A phenylalanine on the flank of a long helix marks this site on prefoldin subunit beta from Nanoarchaeota. Together with nearby leucines, isoleucines and tyrosines, it forms a nonpolar strip along two helices, bordered by polar and charged side chains. The structures and outcomes described here all come from computation, and none from experiment.

Target: MDEEIINKKLEEFEVLRQTYLAALYQKQRLEEELLEVENAIKELEGLTGEEKVFVMIGNVMIRKDKNNVLEELKEKRDVLNIRIKSIDKQESQLRERLTNLQNEIEKLIGTSKKDIK

Starting design, a 79-residue minibinder: APFRFTEEDLKLIRIAFRYFRRFLRSLQNDRLLGHPDHPGYPGDPGSDTDYSMSEAANAAALFQAAFRVLIRRRRRARA

Backbone model:
């Protein structure tokens, strides 16, 4: 079997694996942010009679209109959901490509044998 | 004389791929059991292994370390 082909496939596998790991970390970060946004929306929707709320920006509390903050949070939620769906698709595609490449390499080098034929 | 894989090289490749399969299995269990997008419980209630992204990341780190050794060995053999 051509060792140059196997070597190139091994290098491609490592690059794809690192790309896959990066996608997993990014997805986790986005999911954590989405949870925070959804909790904030839930709390604001539970407030009655409040026209203004305080928003923490860095170490500063800023007074803002509740309905404007709620609208901004819902827009952020929608963007996060779209981004998570996109990275979910990327993750699935990378996993499939990595699995296929692994099978190709294993076929080229032969699998480990327990029995002598 | 072109480069050839030794039996030790082939063993290292197979070991690295075993780590990768373990990594994928560990990650899939975490996604099925604790991921927000998969409510419900397919029948693995709180196993004490392979639940977290940190466990999956540890398996990936072990694979990466083994694989880098293999790549360095092949580059020296080609020189």
């Amino acid at each position: 079997m051509d060792e140059e082909i196997i070597n190139k496939k091994l290098e491609e596998f490592e690059v794809l694996r690192q790309t896959y790991l990066a996608a997993l970390y990014q997805k986790q970060r986005l999911e954590e942010e989405l949870l925070e946004v959804e909790n904030a929306i839930k709390e604001l929707e539970g407030l009655t009679g409040e026209e203004k709320v305080f928003v923490m920006i860095g170490n500063v509390m800023i007074r803002k209109d509740k309905n404007n903050v709620l609208e901004e949070l819902k827009e952020k939620r929608d963007v996060l959901n779209i981004r998570i769906k996109s990275i979910d698709k990327q993750e699935s595609q990378l996993r499939e490509r990595l699995t296929n490449l692994q099978n190709e390499i294993e076929k080229l080098i032969g699998t480990s044998k327990k029995d002598i034929k | 004389a072109p480069f050839r894989f030794t039996e030790e090289d082939l063993k290292l490749i197979r070991i690295a791929f075993r780590y990768f399969r373990r990594f994928l299995r560990s990650l899939q269990n975490d996604r099925l059991l604790g991921h927000p997008d998969h409510p419900g419980y397919p029948g693995d209630p709180g196993s004490d292994t392979d639940y977290s992204m940190s466990e999956a990341a540890n398996a990936a780190a072990l694979f990466q370390a083994a694989f880098r050794v293999l790549i360095r060995r092949r580059r020296r053999a080609r020189a």

The binder's first helix lays F17 and F20 against the target's F13, and F23, L24 and L27 around the target's Y20. Its second helix adds F63 and F67, while F5 in the opening loop covers the target's E3, I6 and L10. Every edit is to the binder, and each variant is built on and compared with the best design so far, initially the starting design.

H35→A leaves predicted binding about the same. Neither the histidine nor the alanine keeps in touch with the target from this loop position. The binder's L27 slips off the target's L24, at no evident cost.

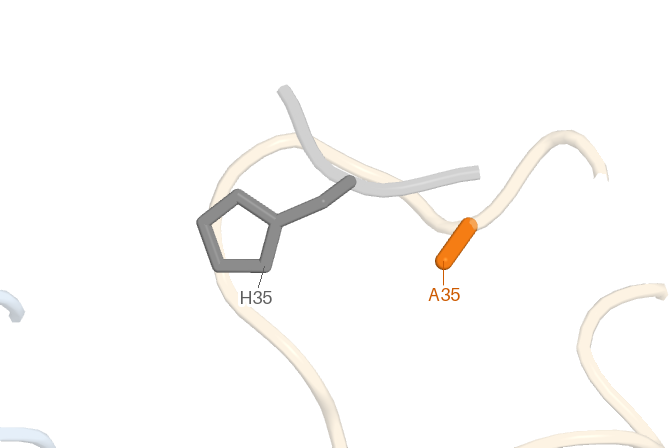
H35→A is shown with the old binder overlaid on the new pose and no target residue near enough to draw; in close-ups, old side chains are gray, new ones orange and target residues blue. Dashes in these pictures mark polar contacts in a single prediction; a bond that most other predictions lack is treated as absent in the text.

F5→Y gives a comparable predicted binder. The tyrosine keeps the ring's contacts with the target's E3, I6 and L10, and adds hydrogen bonds to N7 and, through the backbone, to E3. The binder's F23 meanwhile leaves the target's Y20, and the added polar contacts bring no net gain.

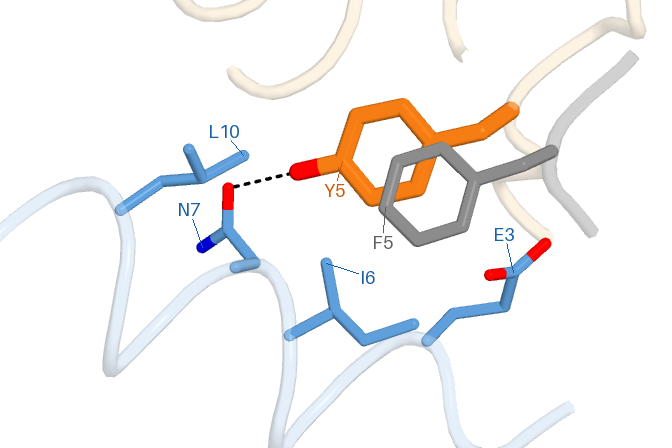
F5→Y is shown with the target's E3, I6, N7 and L10.

With A60→G, the prediction hardly moves. Alanine and glycine alike only graze the target's R17 from the second helix, and the binder's I13 loses its contact with the target's I109.

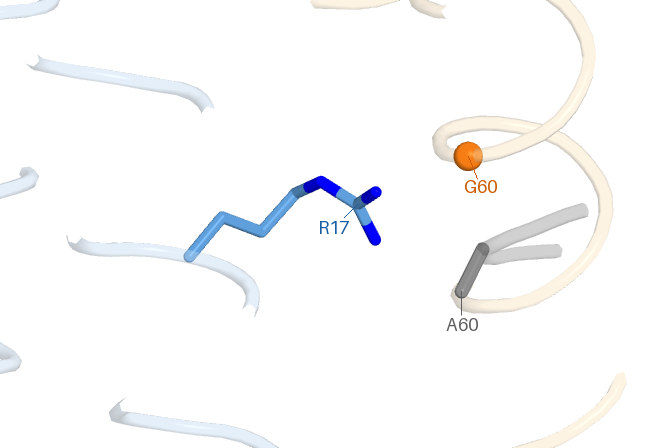
A60→G is shown beside the target's R17, with the old binder overlaid on the new pose.

F23→L makes a poorer predicted binder. The phenylalanine rests against the target's Y20 and L24, whereas the leucine merely brushes L21. New contacts from the binder's L24 to the target's R95 and from its M53 to the target's Y25 do not compensate. Leucine is nonpolar too, so what it lacks is probably the reach and flat face of the ring.

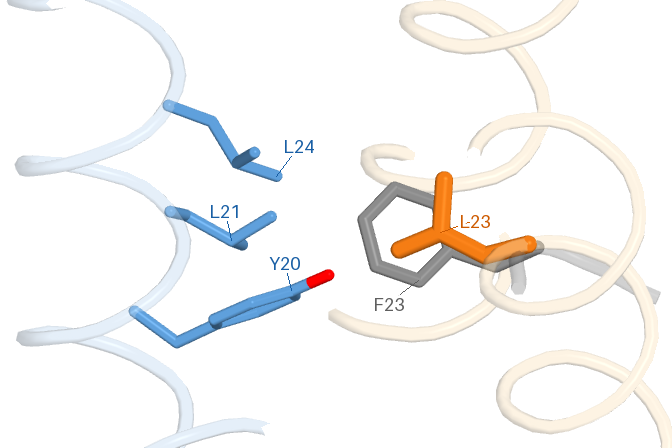
F23→L is shown with the target's Y20, L21 and L24.

The F67→R variant is also a poorer predicted binder. F67 covers the target's L10 and E14 from the second helix. Arginine could in principle pair with E14, but this variant cannot be placed on the target reliably, so its contacts are unknown. A charged group is plausibly a bad substitute for a ring over L10.

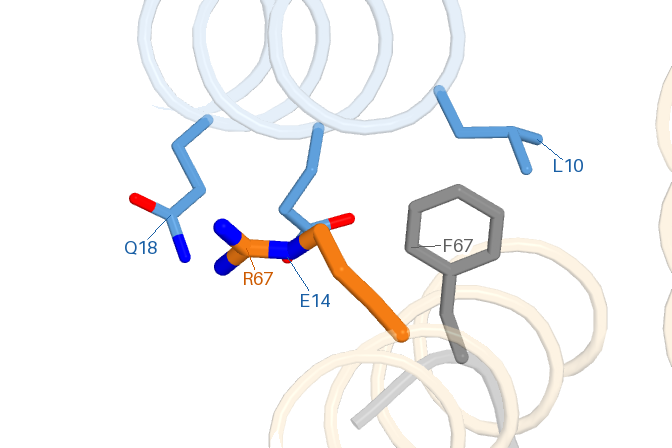
F67→R is shown near the target's L10, E14 and Q18, with the variant overlaid on the earlier design's pose.

R74→Y makes no real difference to predicted binding. Late in the second helix, the tyrosine still leans on the target's N7 but lacks the arginine's hydrogen bond to it. The binder's F67 trades the target's E14 for F13, and its I71 meets the target's E11.

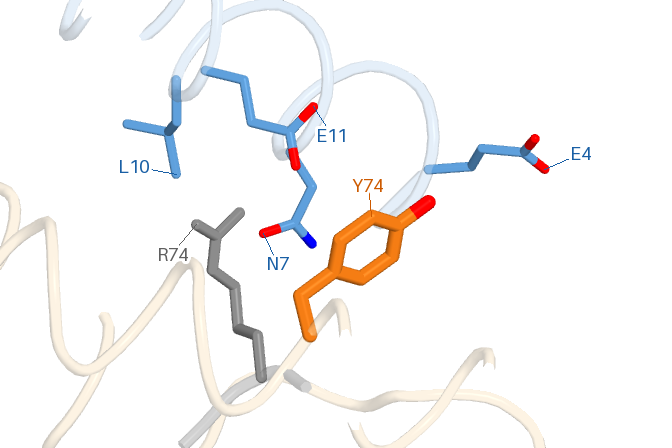
R74→Y is shown with the target's E4, N7, L10 and E11.

R14→M yields an equally good predicted binder. The arginine, in the first helix, skims the target's I109, G110 and T111, while methionine settles against E106 and I109. The binder's R21 gains a hydrogen bond to the target's N103, but its F23 loses the target's Y20, and the changes may simply cancel.

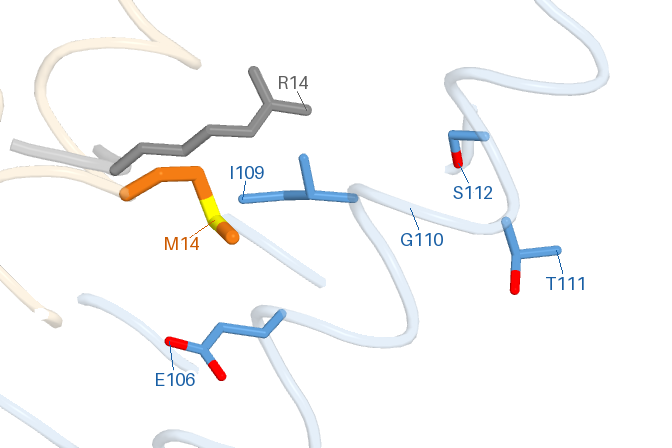
R14→M is shown with the target's E106 and I109 through S112.

Predicted binding holds level with R74→M. Methionine gives up the hydrogen bond to the target's N7 and lies against both N7 and L10. As with tyrosine, that bond appears dispensable.

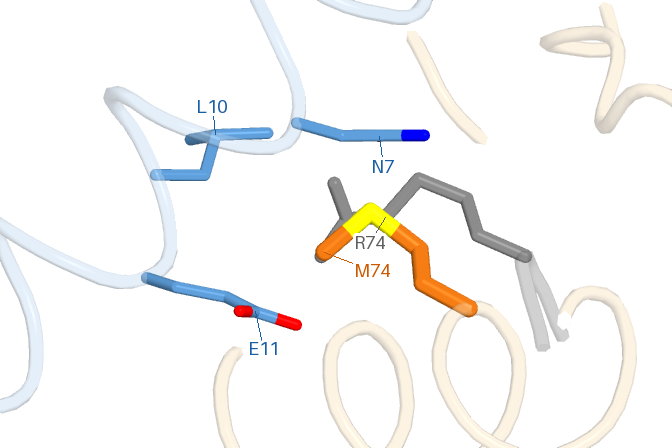
R74→M is shown with the target's N7, L10 and E11.

R78→E is neither a better nor a poorer predicted binder. Neither side chain holds on to the target from the end of the second helix, which may be why reversing the charge is tolerated. The binder's R74 loses its hydrogen bond to the target's N7.

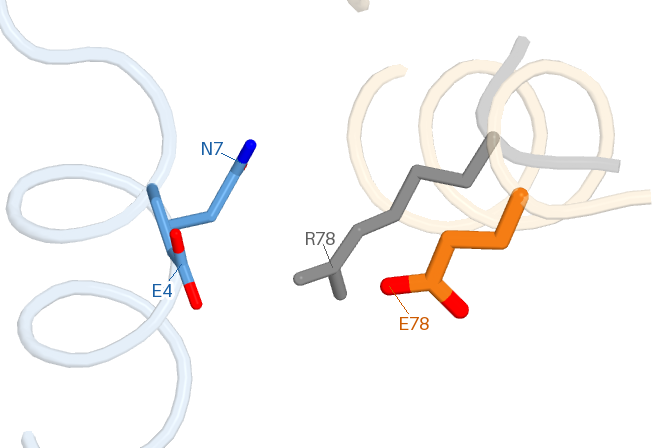
R78→E is shown with the target's E4 and N7.

R14→K results in a poorer predicted binder. Lysine keeps the positive charge but loses the arginine's light touch on the target's I109 through T111. Since uncharged methionine is tolerated, reaching this surface may matter more than charge, though so faint a contact is a thin explanation.

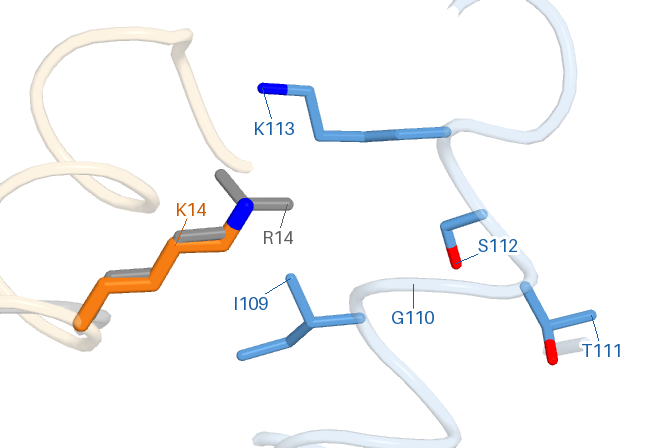
R14→K is shown with the target's I109 through K113.

R21→D is a better predicted binder and becomes the best design so far. The arginine, in the first helix, lies along the target's Q102 and forms a salt bridge with E106. The short aspartate gives up that bridge and hydrogen-bonds to Q102, which loses its backbone hydrogen bond with the binder's F17. The binder's A60 also comes to rest on the target's L21. The helices may seat better this way, although the contacts do not settle why this outweighs a salt bridge.

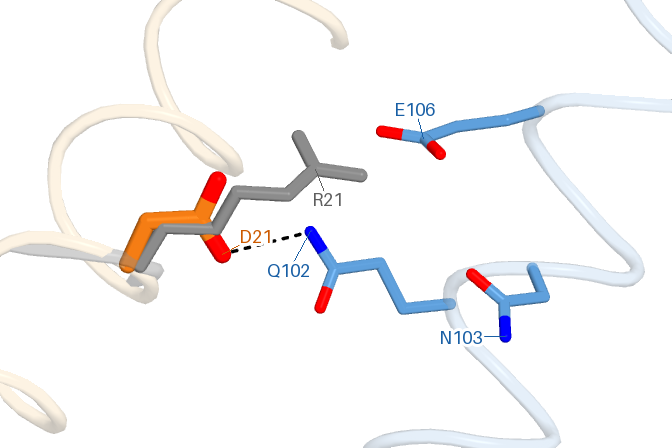
R21→D is shown with the target's Q102, N103 and E106.

Adding H38→N to the D21 design leaves the prediction essentially unchanged. This loop position makes no lasting contact with the target as either histidine or asparagine.

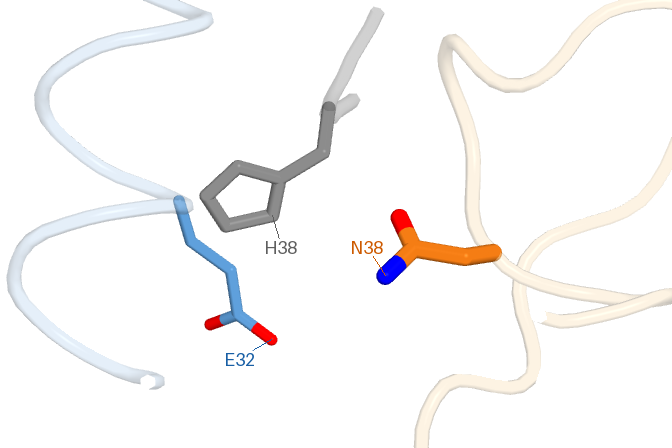
H38→N is shown near the target's E32, with the old binder overlaid on the new pose.

R78→H is much the same as a predicted binder. In the D21 design, R78 just reaches the target's N7, and histidine does not. The binder's F5 also parts from the target's M1, and neither peripheral contact seems to count for much.

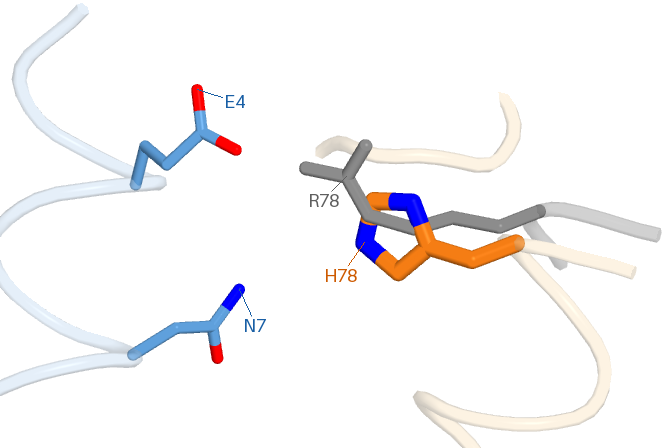
R78→H is shown with the target's E4 and N7.

D37→E has no clear effect on predicted binding. The edit lengthens an acidic loop side chain by one carbon, and it stays clear of the target.

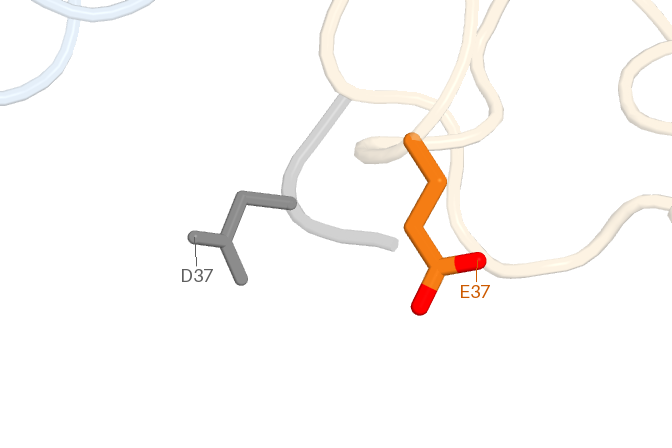
D37→E is shown with the old binder overlaid on the new pose and no target residue near enough to draw.

With R14→E, the design is a poorer predicted binder. Glutamate loses the light contact with the target's I109 through T111, and the binder shifts. Its L10, L70 and R74 now meet the target's K113, L10 and N7 respectively, while its F5 leaves the target's M1. Lysine and glutamate carry opposite charges yet both lose touch here, which again suggests that contact matters more than the sign of the charge.

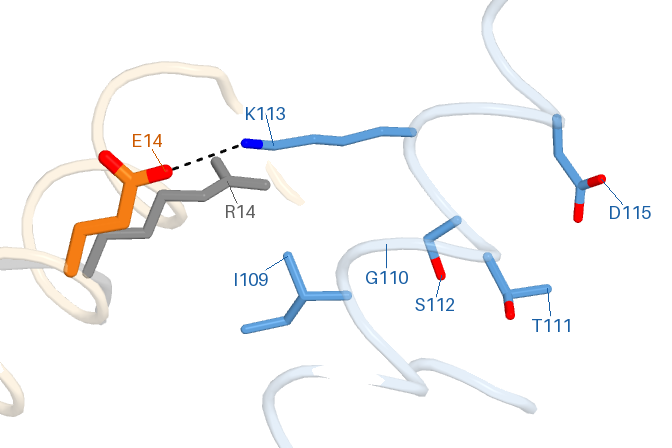
R14→E is shown with the target's I109 through K113 and D115.

F5→G comes out about even in predicted binding. Glycine loses all of the phenylalanine's contacts, with the target's M1, E3, I6 and L10, and the binder's R4 loses a backbone hydrogen bond to E3. The binder moves, bringing its F3 onto the target's I6 and I109 and its L70 onto the target's L10. These substitutes probably make up for the missing ring.

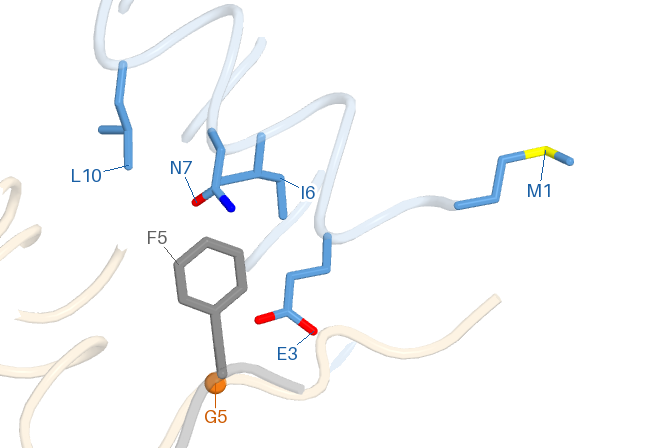
F5→G is shown with the target's M1, E3, I6, N7 and L10.

L24→F produces a poorer predicted binder. The ring touches the same target residues as the leucine, Y20 and R95, but the binder's A60 comes off the target's L21, and its R18 ends up near the target's K117, a like charge. The extra bulk may disturb how the binder sits.

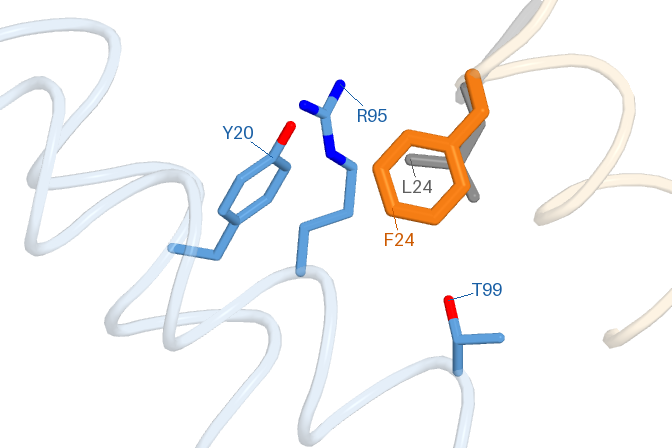
L24→F is shown with the target's Y20, R95 and T99.

The L33→P variant is likewise a poorer predicted binder. The leucine, in the loop between the helices, brushes the target's Q28, and proline makes no lasting contact. The binder's A60 again leaves the target's L21, and its R4 loses the backbone hydrogen bond to the target's E3. Proline restricts the backbone and has no amide hydrogen, so it may reshape the loop.

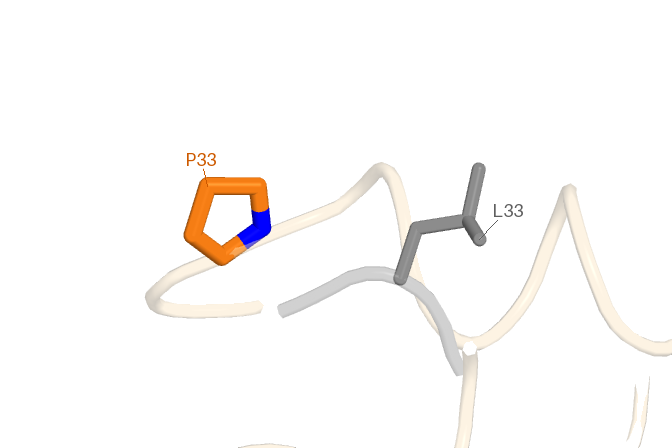
L33→P is shown with the old binder overlaid on the new pose and no target residue near enough to draw.

F3→A gives a better predicted binder and is kept. Both residues only graze the target's E3 from the opening loop. The binder's P2 now rests against E3, while its R4 lets go of that residue and its F5 loses a backbone hydrogen bond to it. Dropping a large, little-used ring may let the loop settle, but the contacts do not clearly account for the gain.

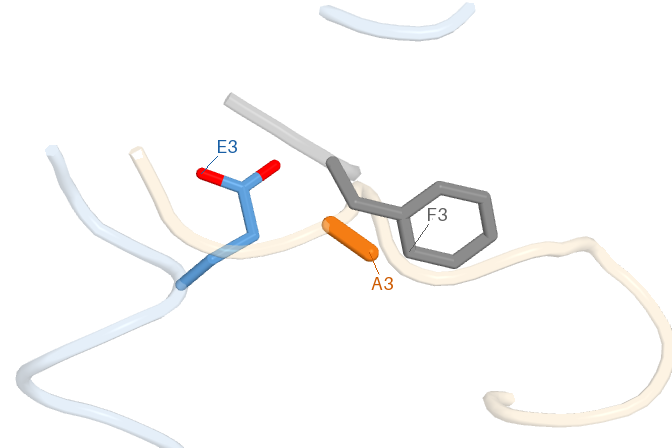
F3→A is shown with the target's E3.

The best design overall carries F3→A/R21→D. It is a far better predicted binder than the starting design, and its interface is modelled with confidence.

Final design: APARFTEEDLKLIRIAFRYFDRFLRSLQNDRLLGHPDHPGYPGDPGSDTDYSMSEAANAAALFQAAFRVLIRRRRRARA

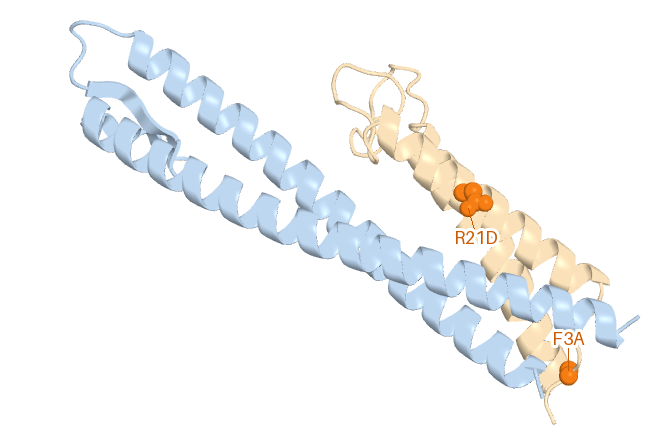
The final complex is shown with the target in pale blue, the binder in pale orange and the side chains that differ from the start as orange spheres.

The predictions favor continuous nonpolar cover along the target's two helices. The binder's F17, F20 and F63 surround the target's F13, and its L10 and I13 meet the target's I109, although none of these is tested by an edit. At the tested core positions, the preference is for a ring at 23 against the target's Y20 and L24, a ring at 67 over its L10 and E14, and leucine at 24 between its Y20 and R95. In the final model, the binder's L32 and L33 extend the cover to the target's Y25, and its A60 touches the target's L21.

At the edges, the predictions favor a short hydrogen-bonding aspartate at binder position 21 facing the target's Q102, a small residue at 3, and arginine or methionine at 14 within reach of the target's I109. Binder positions 5, 35, 37, 38, 60, 74 and 78 tolerate the replacements tried. The models argue against leucine at 23, phenylalanine at 24, arginine at 67, proline at 33, and lysine or glutamate at 14, and they give no sign that extra hydrogen bonds at the rim are enough to improve binding.